The target was DNA-deoxyinosine glycosylase from Erysipelotrichaceae.

Target sequence: MVHKQEKVTHPFPPLCDSESRVLILGSFPSAVSREQGFYYANRTNRFWPVLSEVFEEEITDRAEFCHRHHLALWDVIASCTISGSSDASIHDAVPNPIADLVKDLPVKKIFTTGKLAYRLYERYIDCGIEVIGLPSTSSANARMSLEDLVSEYRKIRIYAEQKN

Starting binder sequence: MISKEEAKEVYLNYFKTSPELKSYELESEKLKVNKEPDSYLVRGLISKDGDRFVLVVMVDKNTGKVIGHSVDGPEGVEDVEEAIQ

Predicted complex (target, then binder):
């Protein structure tokens, strides 16, 4: 059996607008997210349930929700080579141009989702905006309950609701 | 509403019967169950070609049906390993 290395590219644009205040970054979209063309698309991922609780509303249109609450979404990595199906096999990483994205947006805080995203951000990105690492919303994160994640993710709402 | 033990049984049966999981081996029958508002999140360890992964199966509390699954890793493997033992 030939062990496959695949070059993969982030297949969809950042979600943002001229009123984005907070940028939320994963490392690189999962296979399910790439296939479906949108962020955190796996039904087991707790990202959207967590944001629903944080903002105290049901989410019916994820892009509209993000625009209305001034949330931007992207990932740190634009392209990479992977072996098999695992994030831990990321090689030859090319970062997204995060500094270019945010320079013309009112983004005042950046959050990373999970330790890998935080480490990749620290390695590749320097854009003068404070970054805060948040725990992974992946269902594989057994250390954090939904309630624990909501508690940590409340920080997002604080900066999203700060005008100026 | 099904019990946590019934949710573990759903996980094991799902692993055994799902075509998407045929290429994996069950590393342990020890499982961690977390209660969510409408579901149980059942986590265990599986392997493929010497690599270790977390299988998560989301089970509807009321019907016992599988809502979805994910295979993740190796991030999270250590957390699940500690949680199940």
């Amino acid at each position: 059996m030939v062990h496959k290395q695949e070059k993969v590219t982030h297949p969809f644009p950042p979600l943002c607008d001229s009123e984005s205040r907070v940028l939320i970054l994963g490392s690189f979209p999962s296979a399910v997210s790439r296939e479906q063309g949108f962020y955190y698309a796996n039904r087991t991922n707790r990202f959207w349930p967590v944001l629903s609780e944080v903002f105290e509303e049901e989410i019916t249109d994820r892009a509209e929700f993000c625009h209305r609450h001034h949330l931007a979404l992207w990932d740190v990595i634009a392209s990479c080579t992977i072996s098999g199906s695992s994030d831990a096999s990321i090689h030859d990483a090319v970062p997204n141009p995060i500094a270019d994205l945010v320079k013309d947006l009112p983004v005042k805080k950046i959050f990373t989702t999970g330790k890998l995203a935080y480490r990749l951000y620290e390695r590749y990105i320097d854009c003068g905006i404070e970054v805060i690492g948040l725990p992974s919303t992946s269902s594989a994160n057994a250390r954090m309950s939904l309630e624990d994640l909501v508690s940590e993710y409340r920080k997002i709402r604080i900066y999203a609701e700060q005008k100026n | 509403m099904i019990s946590k033990e019934e949710a573990k049984e759903v996980y094991l049966n799902y692993f055994k019967t799902s075509p998407e999981l045929k290429s994996y081996e069950l590393e342990s029958e020890k499982l961690k169950v977390n209660k969510e508002p409408d579901s149980y999140l059942v986590r265990g360890l599986i392997s493929k070609d010497g690599d270790r992964f977390v299988l998560v199966v989301m089970v509807d509390k009321n019907t016992g049906k599988v809502i979805g699954h994910s295979v993740d890793g190796p991030e999270g493997v250590e957390d699940v390993e500690e949680a199940i033992q």

Nothing was tested at the bench, so all structures and effects on binding are computed predictions.

## Round 1: Position 29

Changing the binder's glutamate 29 to aspartate left predicted binding essentially unchanged. The replacement shortened a loop side chain while preserving its charge, and neither version made a lasting contact with the target. The starting design remained the baseline.

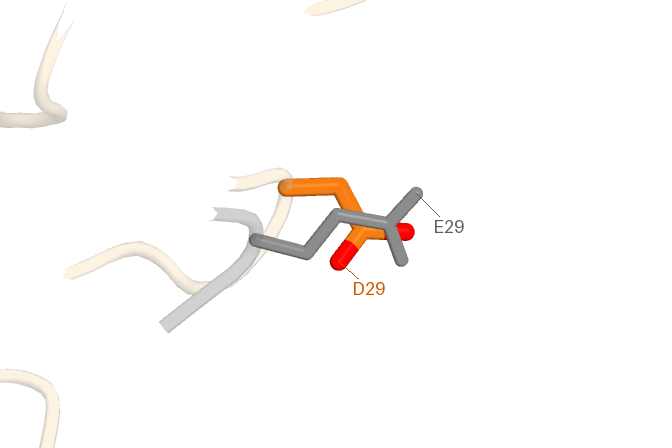
Glutamate 29 to aspartate, with the old side chain gray and the new one orange; target residues, blue in close-ups, are too distant to appear here. Each close-up shows one of several predicted models, with close polar atoms joined by dashes; the text counts only contacts that most of the models share.

## Round 2: Positions 22, 34 and 83

Together, lysine 22 to serine, asparagine 34 to methionine and alanine 83 to methionine gave a better predicted binder. Loop position 22 stayed clear of the target. In strand 1, where Asn34 had lacked a regular partner, Met34 lay against the target's Met144 and Ser145. In helix 2, Ala83 had only grazed target Ala142, whereas Met83 rested on both Ala142 and Arg143.

The long, flexible methionines probably covered surface that shorter residues could not reach, although no replacement was tested alone. All three entered the baseline.

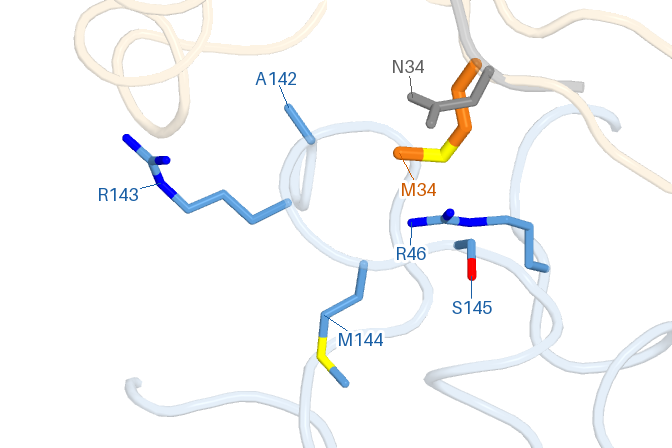
Asparagine 34 to methionine, with target Arg46 and Ala142 through Ser145.

## Round 3: Position 36

The change of glutamate 36 to lysine was expected to hurt binding severely. From strand 1, Glu36 had formed a salt bridge with target Arg46, besides leaning on target Leu146 and hydrogen bonding to its backbone. The variant could not be placed reliably on the target, plausibly because a positive charge now faced the arginine. The baseline kept glutamate.

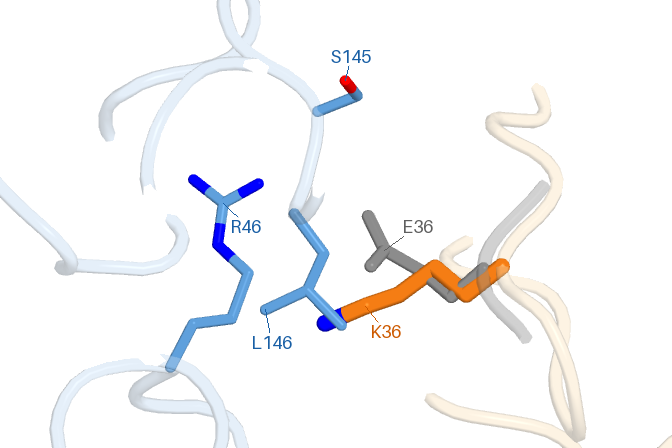
Glutamate 36 to lysine, overlaid on the earlier pose, with target Arg46, Ser145 and Leu146.

## Round 4: Positions 34, 58 and 73

A variant combining methionine 34 to leucine, methionine 58 to glycine and glycine 73 to glutamine greatly underperformed in silico. Met34 had covered target Met144 and Ser145, Met58 in strand 3 had rested on target Thr44, and loop residue Gly73 had brushed target Ser86.

No dependable complex emerged. Glycine at 58 would remove side-chain packing and might weaken the strand, but either of the other replacements could also have contributed. None was kept.

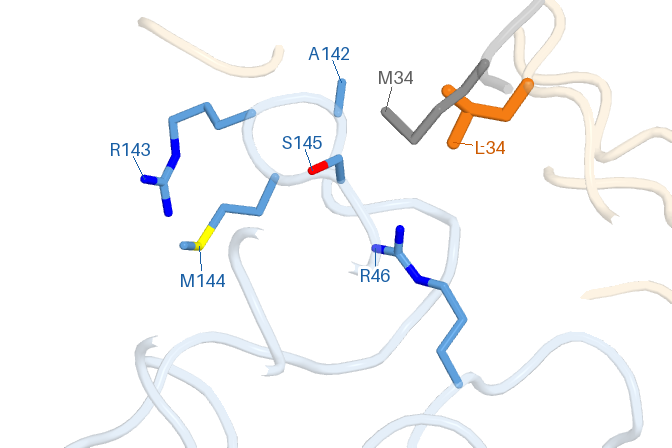
Methionine 34 to leucine, with target Arg46 and Ala142 through Ser145.

## Round 5: Position 67

Changing isoleucine 67 to aspartate produced a poorer predicted binder. This strand 4 position kept its backbone hydrogen bond to the target's Arg43, while binder Met58 shifted from target Thr44 onto that arginine. Aspartate formed no salt bridge despite the nearby positive charge, and it generally suits a strand less well than isoleucine, which may account for the decline. Ile67 stayed.

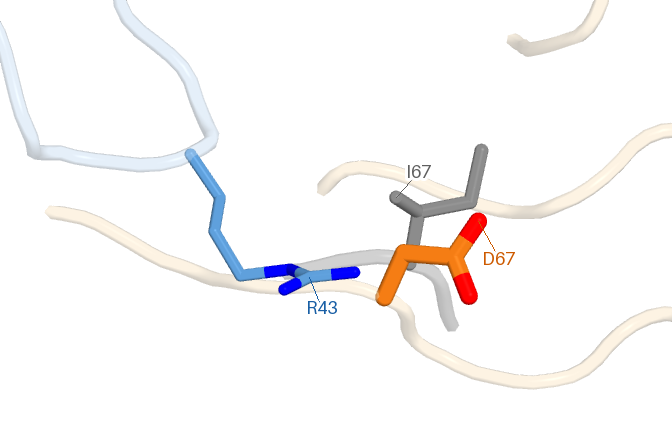
Isoleucine 67 to aspartate, beside target Arg43.

## Round 6: Position 70

With serine 70 changed to threonine, the design outperformed the baseline in silico. Ser70 in strand 4 had hydrogen bonded to target Thr44 and Ser139, whereas Thr70 only skimmed these and nearby residues. Elsewhere, binder Leu41 gained packing against target Ser139, as did binder Val54 and Val56 against target Ala140. Binder Met34 and Glu36 lost touch with target Met144 and Leu146, respectively.

The contacts at position 70 alone did not explain the gain. Threonine's branched side chain favors strands and may have helped seat the sheet against the target loop. Thr70 was carried forward.

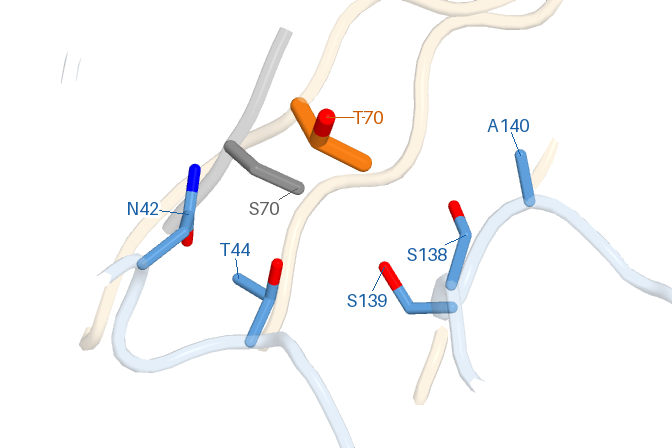
Serine 70 to threonine, among target Asn42, Thr44, Ser138, Ser139 and Ala140.

## Round 7: Position 68

The replacement of glycine 68 to aspartate made a much poorer predicted binder. Gly68 in strand 4 had lightly touched target Thr44. Asp68 pressed against target Arg43, and although some contacts appeared elsewhere, binder His69 lost its backbone hydrogen bond to target Asn42 and binder Leu41 left target Ser139. Adding a side chain probably disturbed a close fit, so the baseline's glycine appeared well suited to the space. It was retained.

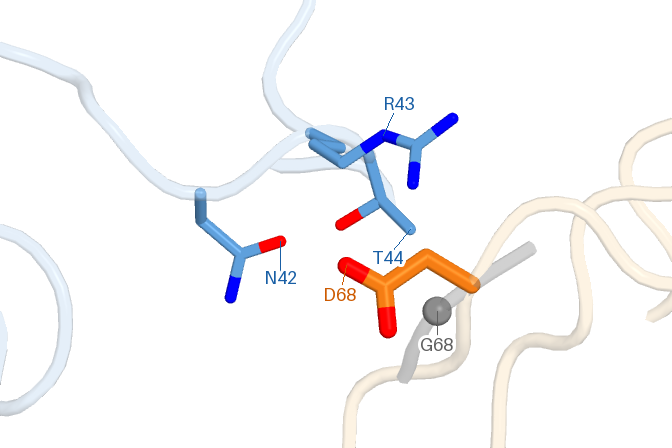
Glycine 68 to aspartate, with target Asn42, Arg43 and Thr44.

## Round 8: Position 41

Changing leucine 41 to glutamine was expected to hurt greatly. Leu41 in strand 2 had nestled against target Arg46 and Ser139, and the variant had no trustworthy bound arrangement. Even polar residues offer carbon atoms for packing, and an amide in this space may have given up water without finding hydrogen bonds in return. The baseline was unchanged.

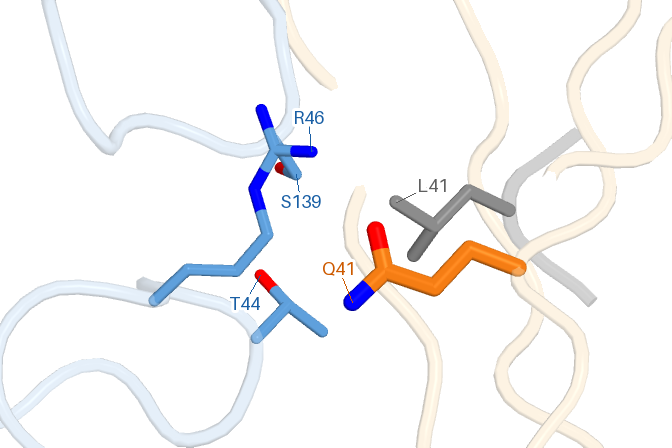
Leucine 41 to glutamine, with target Thr44, Arg46 and Ser139.

## Round 9: Position 80

The valine 80 to isoleucine variant underperformed in silico. Its extra carbon turned a glancing contact between this helix 2 position and target Ala142 into firmer packing, and binder Glu75 gained a salt bridge to target Arg119. However, binder Pro74 came away from target Ala88. The added bulk may have shifted the preceding binder loop at a net cost. Val80 remained.

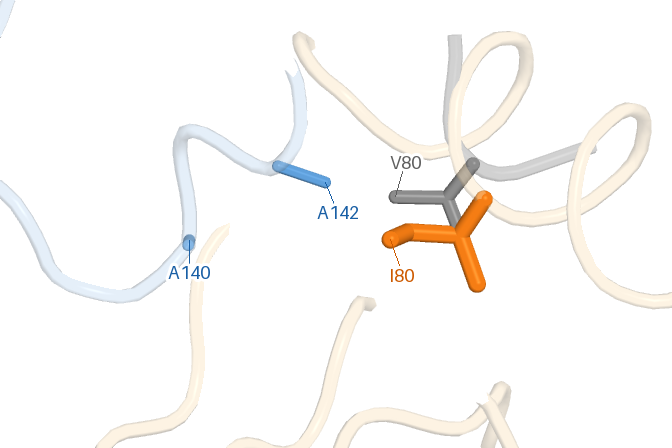
Valine 80 to isoleucine, near target Ala140 and Ala142.

## Round 10: Position 36

A far poorer predicted binder resulted from changing glutamate 36 to isoleucine. The salt bridge to target Arg46 disappeared, and Ile36 found no lasting contact in its place. Since both lysine and an uncharged residue had fared badly here, repulsion alone could not explain the pattern. The acidic group itself probably mattered, and it stayed in the baseline.

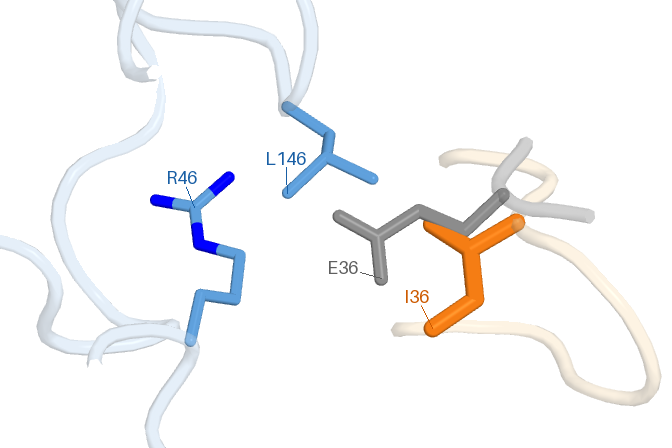
Glutamate 36 to isoleucine, with target Arg46 and Leu146.

## Round 11: Position 56

Changing valine 56 to leucine was expected to hurt binding. Val56 in strand 3 had sat against target Ser139 and Ala140, but the longer leucine met target Thr44 instead. Binder Leu41, Val54 and His69 also lost contacts, while Met34 and Glu36 regained some. Compact valine seemed to fit the middle of the interface better, and it was kept.

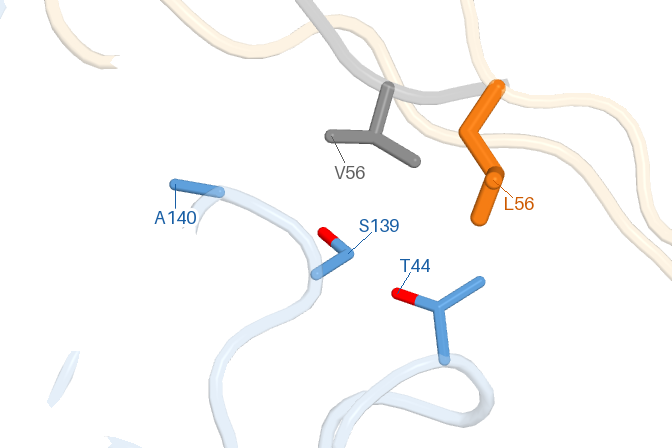
Valine 56 to leucine, with target Thr44, Ser139 and Ala140.

## Round 12: Positions 48, 73 and 75

Lysine 48 to threonine, glycine 73 to tyrosine and glutamate 75 to isoleucine together underperformed by a wide margin in silico. Lys48 in strand 2 had just reached target Gly84. In the binder's loop, Gly73 had grazed target Ala88 and Glu75 had lain against target Lys115.

The variant's placement was too uncertain to assign new contacts. Losing a flexible glycine or an acid near a lysine could each have been costly, but the effects could not be separated. The baseline stood.

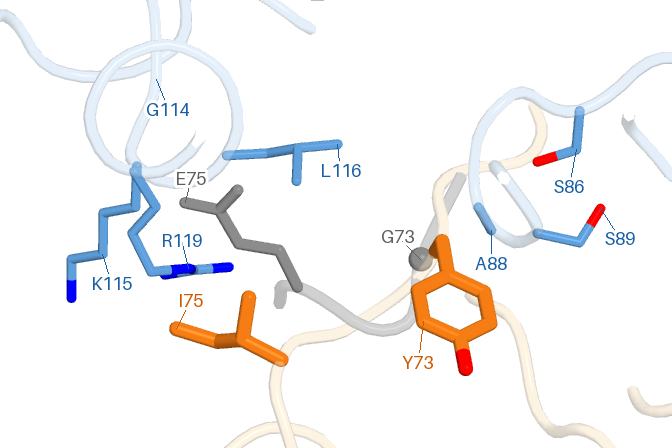
Glutamate 75 to isoleucine and glycine 73 to tyrosine, overlaid on the earlier pose, with target residues including Ser86, Ala88, Lys115 and Arg119.

## Round 13: Positions 53, 72 and 75

Combining phenylalanine 53 to isoleucine, aspartate 72 to glutamate and glutamate 75 to lysine gave a much poorer predicted binder. In strand 3, Ile53 lost the contact that the aromatic ring had made with target Ser86. In strand 4, Glu72 preserved the hydrogen bond to target Ser138 and the packing against Ala140. Position 75 moved from target Lys115 to Asp87, forming a backbone hydrogen bond there.

Binder Val54 and Met83 also lost their hold on target Ala140, Ala142 and Arg143. Lost packing may have outweighed the seemingly better charge arrangement, though no single replacement could be blamed. All three were dropped.

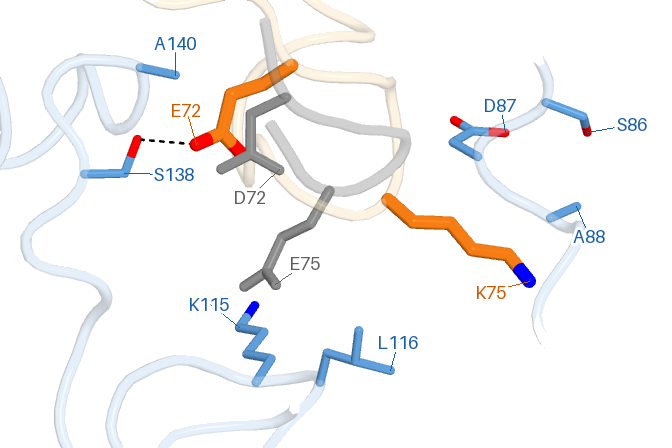
Aspartate 72 to glutamate and glutamate 75 to lysine, with target residues including Asp87, Lys115, Ser138 and Ala140.

## Round 14: Position 58

The change of methionine 58 to histidine was expected to hurt substantially. Met58 had lain against target Thr44, and with histidine no convincing complex was found. A rigid, polar ring may have been unable to follow the surface as methionine did. The outcome with glycine in round 4 was also consistent with a need for that packing. Met58 stayed.

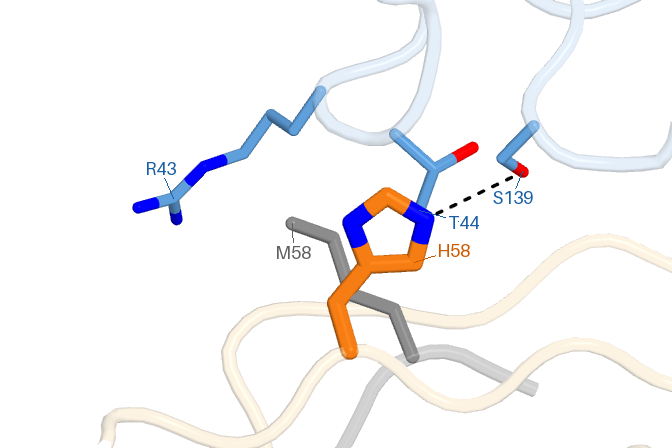
Methionine 58 to histidine, with target Arg43, Thr44 and Ser139.

## Round 15: Position 76

The glycine 76 to phenylalanine variant strongly outperformed the baseline in silico. Gly76 in helix 2 had made no persistent contact, whereas the new ring lay across target Ser136, Ser138, Ala140 and Asn141. No other contacts were noted as gained or lost. These fairly small residues probably left an accessible surface that a broad aromatic side chain could cover. Phe76 joined the baseline.

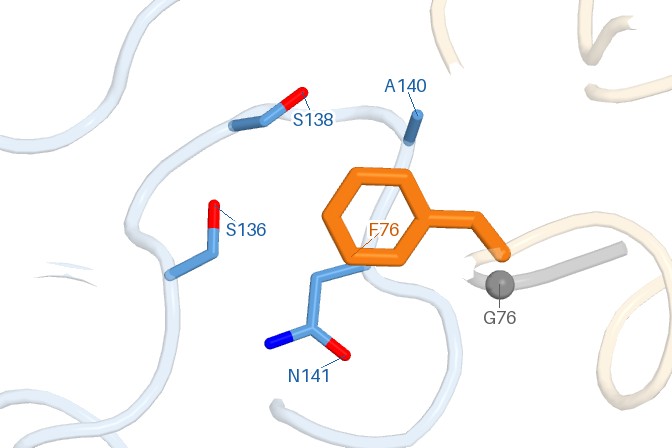
Glycine 76 to phenylalanine, with target Ser136, Ser138, Ala140 and Asn141.

## Round 16: Positions 36, 72 and 79

Glutamate 36 to glutamine, aspartate 72 to tyrosine and aspartate 79 to proline jointly yielded a far poorer predicted binder. In this baseline, Glu36 only brushed target Arg46 and Leu146. Asp72 hydrogen bonded to target Ser138 and touched Ala140, and Asp79 formed a salt bridge with target Arg143.

The variant had no reliable binding orientation. Removal of the acids, crowding by tyrosine and distortion of helix 2 by proline were all possible causes. None of the replacements was adopted.

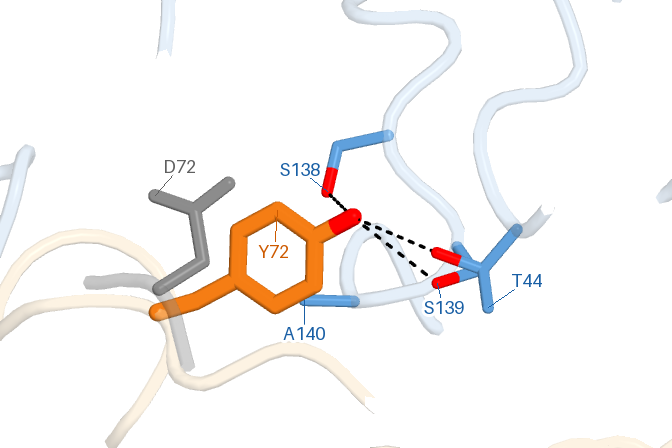
Aspartate 72 to tyrosine, with target Thr44, Ser138, Ser139 and Ala140.

## The resulting design and the target's preferences

The best design came from round 15 and carried Ser22, Met34, Thr70, Phe76 and Met83. It was a far better predicted binder than the start, with a confidently modelled interface.

Final binder sequence: MISKEEAKEVYLNYFKTSPELSSYELESEKLKVMKEPDSYLVRGLISKDGDRFVLVVMVDKNTGKVIGHTVDGPEFVEDVEEMIQ

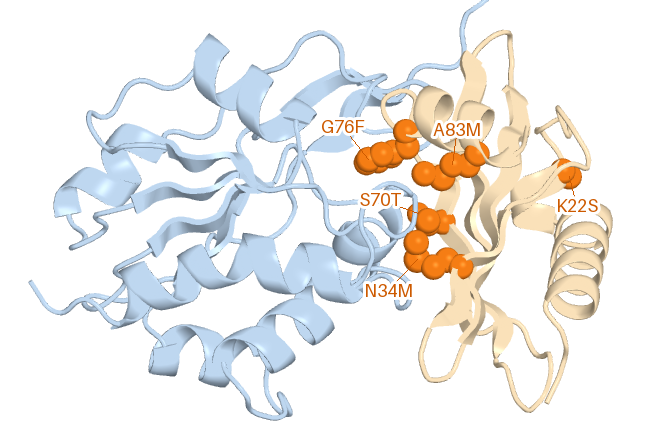
The whole final complex, with the target pale blue, the binder pale orange and side chains that differ from the start as orange spheres.

The predictions favored broad coverage of the target loop from Ser136 to Ser145. On the binder, this meant an aromatic ring at 76, leucine at 41, compact valines at 54 and 56, and threonine at 70. Methionines at 34 and 83 extended the coverage, although they were supported only as part of a group. Near target Thr44, the preference was for flexible methionine at 58 and glycine at 68.

Polar contacts accompanied this packing: binder Arg43 bonded to the backbone of target Ser139, binder Asp72 to target Ser138, and binder Asp79 to target Arg143, though none was tested alone. Glutamate was favored at 36, near target Arg46, even though its salt bridge was absent from the final model.

The predictions argued against removing that acid, placing polar groups at 41 or 58, introducing aspartate at 67 or 68, and enlarging the valines at 56 or 80. Added bulk was most clearly favored where it reached uncovered target surface and left the existing packing in place.